Biochemist: The target is SirA, the sporulation inhibitor of replication protein from Oceanobacillus.

Target sequence: MYTYSIFSVKSEIAVHYFYKTSVLFRFFKEFKECPRLTYLQLQYNYVIEPLQLSLVAAYLRSLTDDVNIEKKDKYIQIFWEGKSLTIYEDGHHIELTCSSIQEAEEFFFPILRNSPGFYFVINNRLNDYGWLSVKNNKLINNQIFFSYP

Starting minibinder: MLSRGERKRRIREVIEELLADGSAAALILADLGALPNPEELDAEPQDRDYIVQAGRILASGDPEDVDDTFSDAKIAEALEQLEELRRARRAR

Co-folded model of the target and the binder:
């Protein structure tokens, strides 16, 4: 089982840290370890743009008619070809849980790749991380890559 | 009771301790405070003001000379929140 955290990062922050991904990774880990600390909450809200489940659902529906989407209060479940994805909204980011990296690459990452914004992705199982690029999102051994132009 | 200037000096000391401890949150704060025009960042004014002012205090050669818009209450809140982070990291 693979779990991904996906953050929509404000453009000014993303530009500044585009080549300093380890700093963002360490920050998101620090936040997730102690999410109730007021300073970390303030800085987290400064770094990211909010996401909404309704926006995610609209993007998912634009790509395919052969999935079953079940929306709950705080998460979306997607069933497709005998597989499933669960997307959690944690206020300002998405948590994906899937059985294989192919499920994320074939279905979810293309949606984000065609969306405006800067998406930072963490593979929580392997502690791999990086920016999700529009055209060059390749994964090697459960790692997320982007290519530089 | 600490003066406004003494609180600003303590904020800098706490951030420096956090940087020495390897806090990425402190590193981002330091980076944002060193930007040429931090007020131009796309953020909510209240959140931008907090982060920007703490970063200016860190970056200054003399924290007491920082031209800031924090009330004395805001400075005290910033110090307490940074101390809370420092204590939480040391308890790990």
């Amino acid at each position: 089982m693979y779990t991904y955290s996906i953050f929509s990062v404000k453009s000014e922050i993303a530009v500044h840290y585009f080549y300093k991904t380890s700093v963002l990774f360490r920050f998101f880990k620090e936040f997730k370890e102690c999410p109730r600390l007021t300073y970390l909450q303030l800085q987290y809200n400064y770094v990211i743009e909010p996401l909404q489940l309704s926006l995610v659902a609209a993007y998912l529906r634009s790509l395919t008619d052969d999935v079953n989407i079940e929306k709950k209060d705080k998460y979306i479940q997607i069933f497709w070809e005998g597989k499933s994805l669960t997307i959690y909204e944690d206020g300002h980011h998405i948590e994906l849980t899937c059985s294989s990296i192919q499920e994320a690459e074939e279905f979810f990452f293309p949606i984000l790749r065609n969306s405006p914004g800067f998406y930072f992705v963490i593979n929580n199982r392997l502690n791999d991380y990086g920016w999700l690029s529009v055209k060059n999102n390749k994964l090697i051994n459960n790692q997320i890559f982007f290519s530089y132009p | 009771m600490l003066s406004r200037g003494e609180r600003k000096r303590r904020i800098r000391e706490v951030i420096e301790e956090l940087l020495a401890d390897g806090s990425a949150a402190a590193l981002i704060l330091a980076d944002l405070g060193a930007l040429p025009n931090p007020e131009e960042l796309d953020a909510e004014p209240q959140d931008r003001d907090y982060i920007v002012q703490a970063g200016r205090i860190l970056a200054s050669g003399d924290p007491e000379d920082v031209d800031d818009t924090f009330s004395d209450a805001k400075i005290a809140e910033a110090l307490e929140q940074l101390e809370e982070l420092r204590r939480a990291r040391r308890a790990r």

Structural biologist: Every structure and outcome here is computed, so each verdict rests on a prediction, with no measurement behind it.

Biochemist: Does changing binder Ala25 to Trp improve binding to the target?

Structural biologist: No, predicted binding is far worse. Ala25, in helix 2, rests against target Phe27 while its backbone hydrogen-bonds to target Glu30 and Gln43. Trp keeps all this and adds contacts with target Tyr39, Leu40 and Gln43. Those gains don't explain the decline, though the large ring may crowd a closely fitted spot.

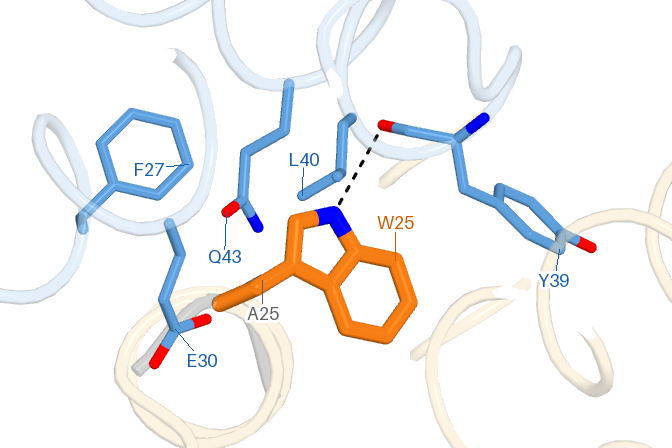
Ala25 to Trp, with the old side chain gray, the new one orange, and target Phe27, Glu30, Tyr39, Leu40 and Gln43 blue. These views use one predicted model apiece and draw its polar contacts as dashes; the text counts only contacts that most of the models share.

Biochemist: What would you anticipate from Ser23 to Lys in the binder?

Structural biologist: A steep decline in predicted binding. Ser23, in the loop before helix 2, hydrogen-bonds to target Glu30. With Lys, the binder cannot be placed reliably. The charge looks suitable, but a short hydroxyl side chain probably fits where a long amine cannot.

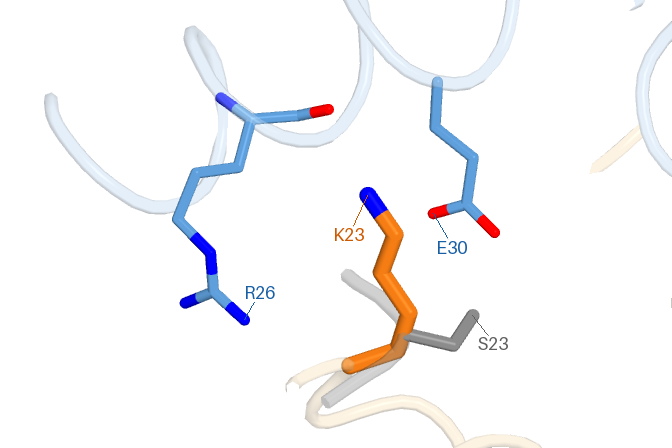
Ser23 to Lys, overlaid on the earlier design's pose beside target Arg26 and Glu30.

Biochemist: How does Leu27 to Val alter the way the binder recognises the target?

Structural biologist: Predicted recognition is essentially unchanged. Leu27, in helix 2, lies against target Val23, whereas the shorter Val only grazes target Val23 and Tyr17. Leucine's extra reach seems to matter little, and with nothing gained, Leu stays.

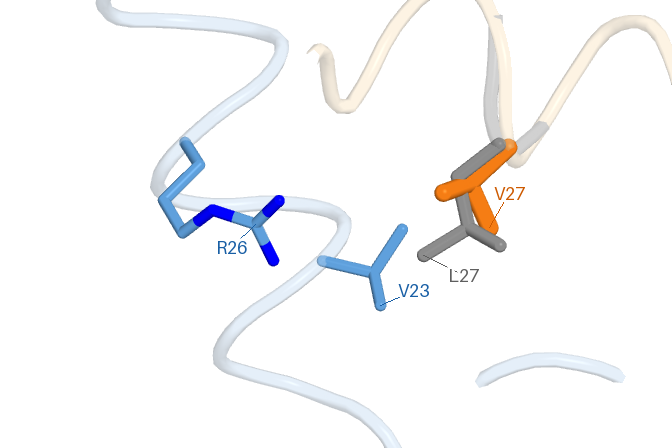
Leu27 to Val, near target Val23 and Arg26.

Biochemist: Does Glu84 to Arg undermine what the working design already does well?

Structural biologist: Yes, it weakens predicted binding. Either side chain at this helix 4 position touches target Leu37. Elsewhere, some contacts form, while binder Asp31 stops packing against target Tyr17. The charge reversal may be unfavorable, but the contacts offer no clear cause.

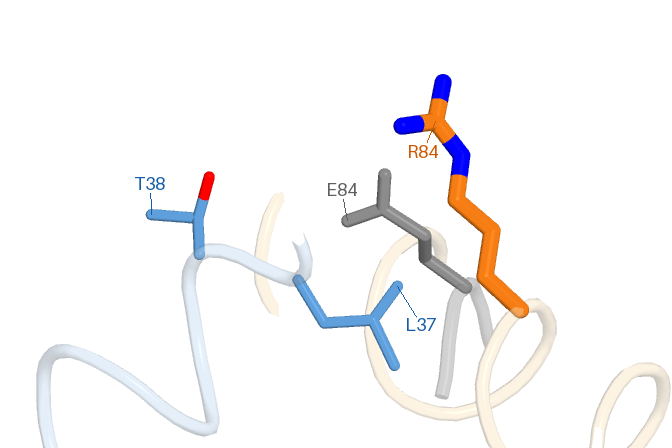
Glu84 to Arg, beside target Leu37 and Thr38.

Biochemist: Would you rate binder Ala24 to Lys as positive, negative or null for affinity?

Structural biologist: Strongly negative, by prediction. Ala24, in helix 2, nestles against target Arg26 and Phe27, its backbone hydrogen-bonded to target Glu30. The Lys variant has no dependable docked arrangement. A long, positive side chain plausibly lacks room and is repelled by that arginine.

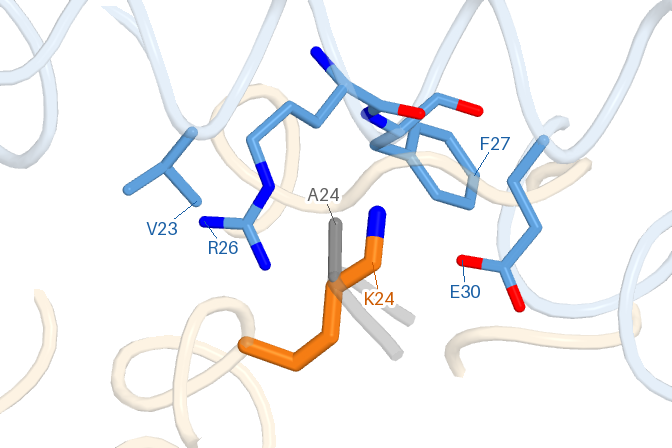
Ala24 to Lys, overlaid on the earlier design's pose with target Val23, Arg26, Phe27 and Glu30.

Biochemist: If Leu27 to Glu goes into the binder, is the complex more or less stable?

Structural biologist: More stable, as modelled. Glu keeps the contact with target Val23 and adds a salt bridge to target Arg26, which neither Leu nor Val can make. That pairing appears to outweigh the contacts lost between binder Leu41 and target Glu12 and Tyr46, and between binder Ala43 and that tyrosine. Glu27 joins the working design.

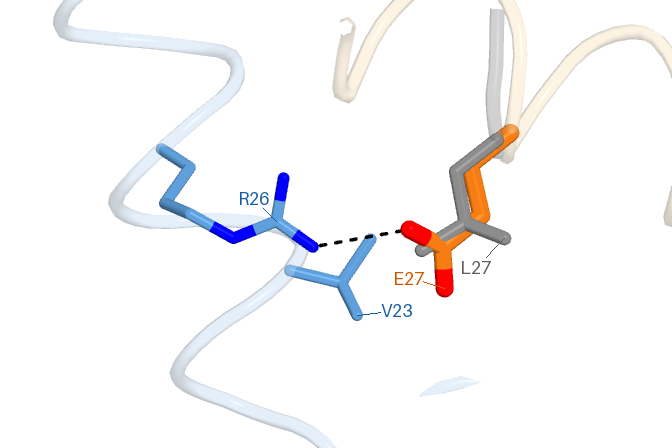
Leu27 to Glu, with target Val23 and Arg26.

Biochemist: Does binder Ala78 to Phe improve binding?

Structural biologist: Yes, predicted binding improves. Ala78, in helix 4, makes no consistent contact, but Phe reaches target Tyr39, probably filling space with a ring well suited to an aromatic neighbor. Binder Leu85 gives up its contact with that tyrosine, while binder Leu41 and Ala43 regain target Tyr46. Phe78 is carried forward alongside Glu27.

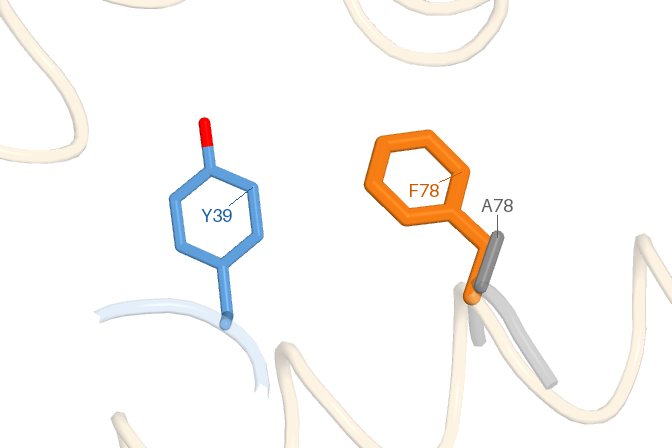
Ala78 to Phe, beside target Tyr39.

Biochemist: What do you anticipate if the next step is binder Ala25 to Leu?

Structural biologist: A large drop in computed binding. Leu retains alanine's backbone hydrogen bonds and contact with target Phe27, and also presses against target Glu30 and Leu40. Among other shifts, binder Ile28 loses target Gln43. Since Trp also fares badly, this position seems to need a small residue.

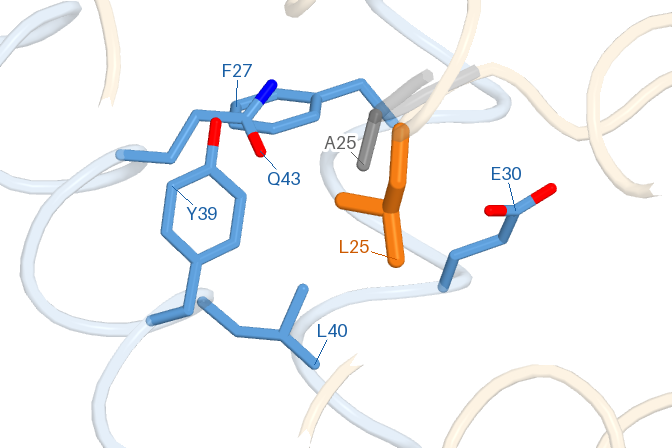
Ala25 to Leu, among target Phe27, Glu30, Tyr39, Leu40 and Gln43.

Biochemist: How does binder Leu85 to Val affect recognition?

Structural biologist: It is predicted to stay about the same. Leu85, in helix 4, touches target Leu40, and Val touches both that residue and target Tyr39. However, binder Glu84 and Ala88 lose target Leu37, and Glu84 loses its hydrogen bond to the backbone of target Thr38. The changes may cancel, and Leu85 stays.

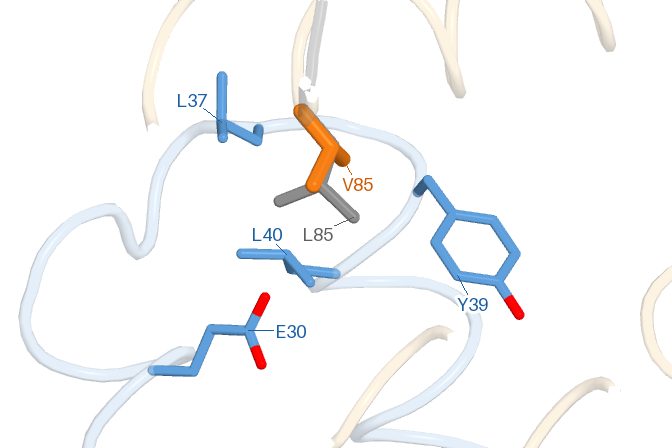
Leu85 to Val, with target Glu30, Leu37, Tyr39 and Leu40.

Biochemist: Does Leu35 to Gln undermine the working design?

Structural biologist: No, it keeps pace in the predictions. Leu35, in a loop, merely brushes target His16, while Gln hydrogen-bonds to it. That bond may do little more than replace one with water. The replacement is not kept.

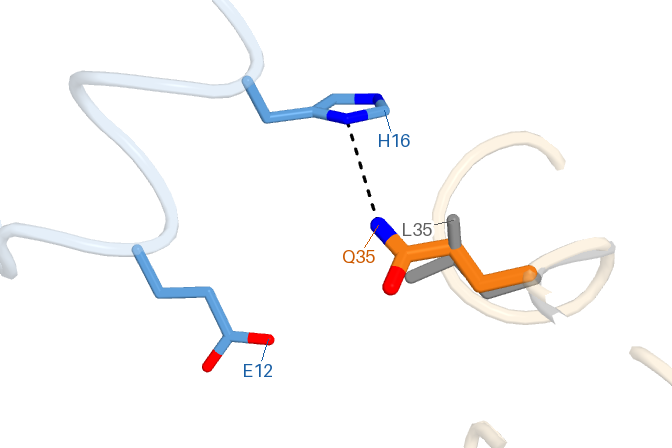
Leu35 to Gln, near target Glu12 and His16.

Biochemist: Is binder Leu82 to Phe positive, negative or null for affinity?

Structural biologist: Negative, the prediction suggests. Like Leu, Phe at this helix 4 position contacts target Tyr39, but binder Phe78 and Gln81 both lose that tyrosine, even as binder Tyr50 gains it. The added ring may compete with its neighbors for the same surface.

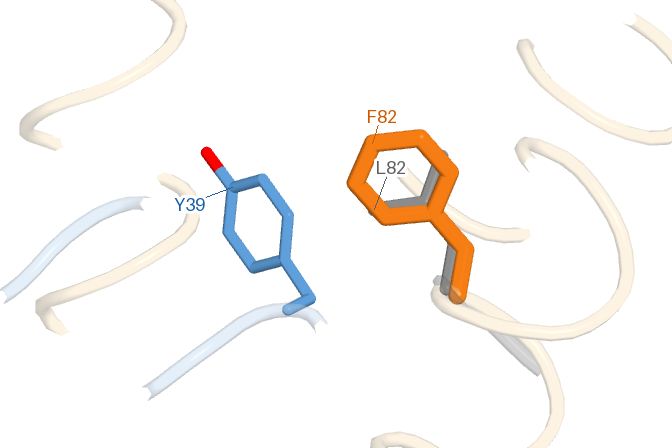
Leu82 to Phe, beside target Tyr39.

Biochemist: With Ala43 to Val in the binder, would the complex be more or less stable?

Structural biologist: About equally stable, as computed. Either residue in this loop lies against target Tyr46, though with Val, binder Leu41 no longer does. The extra bulk seems to offer no net benefit, so Ala43 remains.

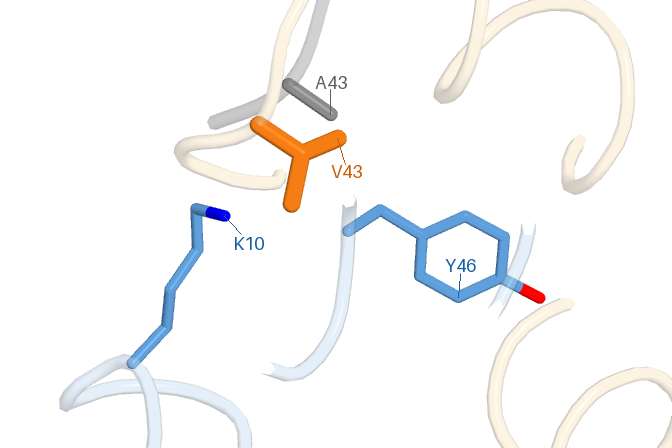
Ala43 to Val, with target Lys10 and Tyr46.

Biochemist: Does binder Leu32 to Ser improve binding?

Structural biologist: No, predicted binding is worse. Leu32, in helix 2, spans target Ile13 and Tyr46, whereas Ser reaches only the tyrosine. Other contacts come and go, with binder Leu35 settling against target His16 and Tyr46, and binder Glu27 leaving target Val23. A small polar residue probably covers this hydrophobic patch poorly.

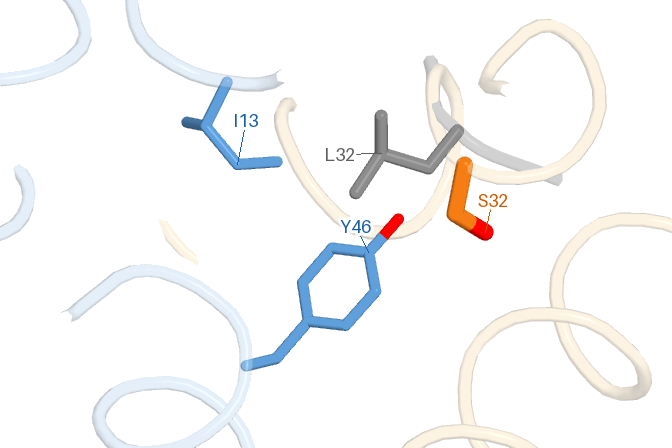
Leu32 to Ser, with target Ile13 and Tyr46.

Biochemist: What outcome would you expect from binder Gln81 to Asp?

Structural biologist: A decline in modelled binding. Gln81, in helix 4, lies against target Thr38 and Tyr39. Asp keeps both contacts and hydrogen-bonds to their backbones. Yet binder Glu84 and Asp42 lose their hydrogen bonds to target Thr38 and Glu12, respectively, and binder Ile28 loses target Gln43. The new bonds may not repay those losses or the cost of partly burying a charge.

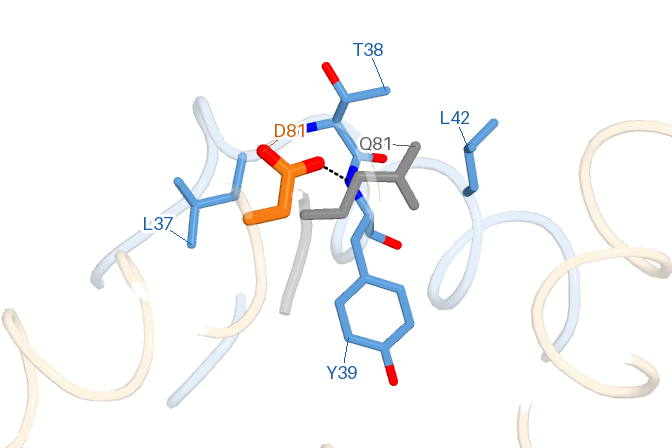
Gln81 to Asp, near target Leu37, Thr38, Tyr39 and Leu42.

Biochemist: How does binder Leu32 to Val alter recognition?

Structural biologist: Predicted recognition worsens greatly. Like Ser, Val keeps target Tyr46 but loses target Ile13, and a new backbone hydrogen bond from binder Asp42 to target Lys10 does not compensate. Hydrophobicity without leucine's reach appears insufficient. The contacts don't explain why Val suffers more than Ser.

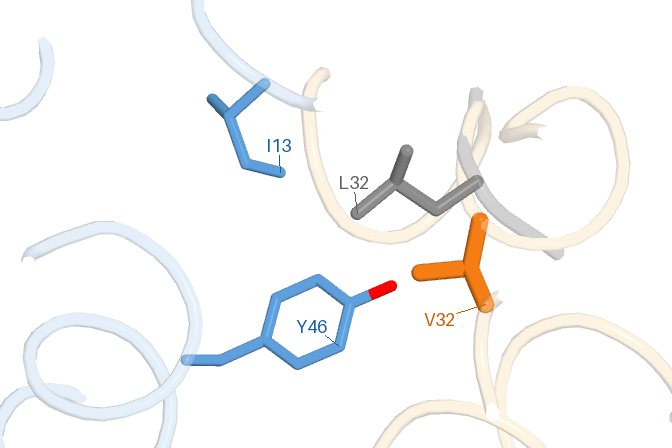
Leu32 to Val, with target Ile13 and Tyr46.

Biochemist: Which design ranks best overall?

Structural biologist: The one combining Leu27 to Glu with Ala78 to Phe. Its predicted binding is far better than the starting design's, and its interface is modelled with confidence.

Its sequence: MLSRGERKRRIREVIEELLADGSAAAEILADLGALPNPEELDAEPQDRDYIVQAGRILASGDPEDVDDTFSDAKIAEFLEQLEELRRARRAR

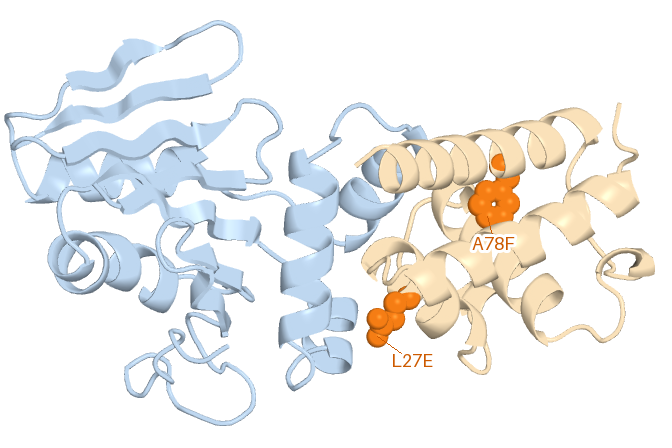
The whole final complex, with the target pale blue, the binder pale orange, and the changed side chains, Glu27 and Phe78, as orange spheres.

Biochemist: What does this target want from a binder?

Structural biologist: The predictions favor an interface carried mainly by binder helices 2 and 4. Around the start of helix 2, they favor small residues: Ser23, Ala24 and Ala25 hydrogen-bond to target Glu30, with the alanines close against target Phe27. Further along, they favor an acidic Glu27 to pair with target Arg26, and a hydrophobic Leu32 long enough to span target Ile13 and Tyr46. Between them, binder Ile28 packs broadly, though no step tests it.

On helix 4, they favor an aromatic Phe78 against target Tyr39, supported by binder Gln81 and Leu82, with Glu84 beside target Leu37 and Thr38. Binder Arg89 and Arg92, also untested, form salt bridges to target Glu30 and Glu33. Binder positions 35, 43 and 85 tolerate the replacements tried.

The predictions disfavor Lys at binder position 23 or 24, bulk at 25, shorter side chains at 32, Asp at 81, Phe at 82 and Arg at 84. Extra contacts alone do not ensure better predicted binding, so judge each replacement by its fit and by what its neighbors lose.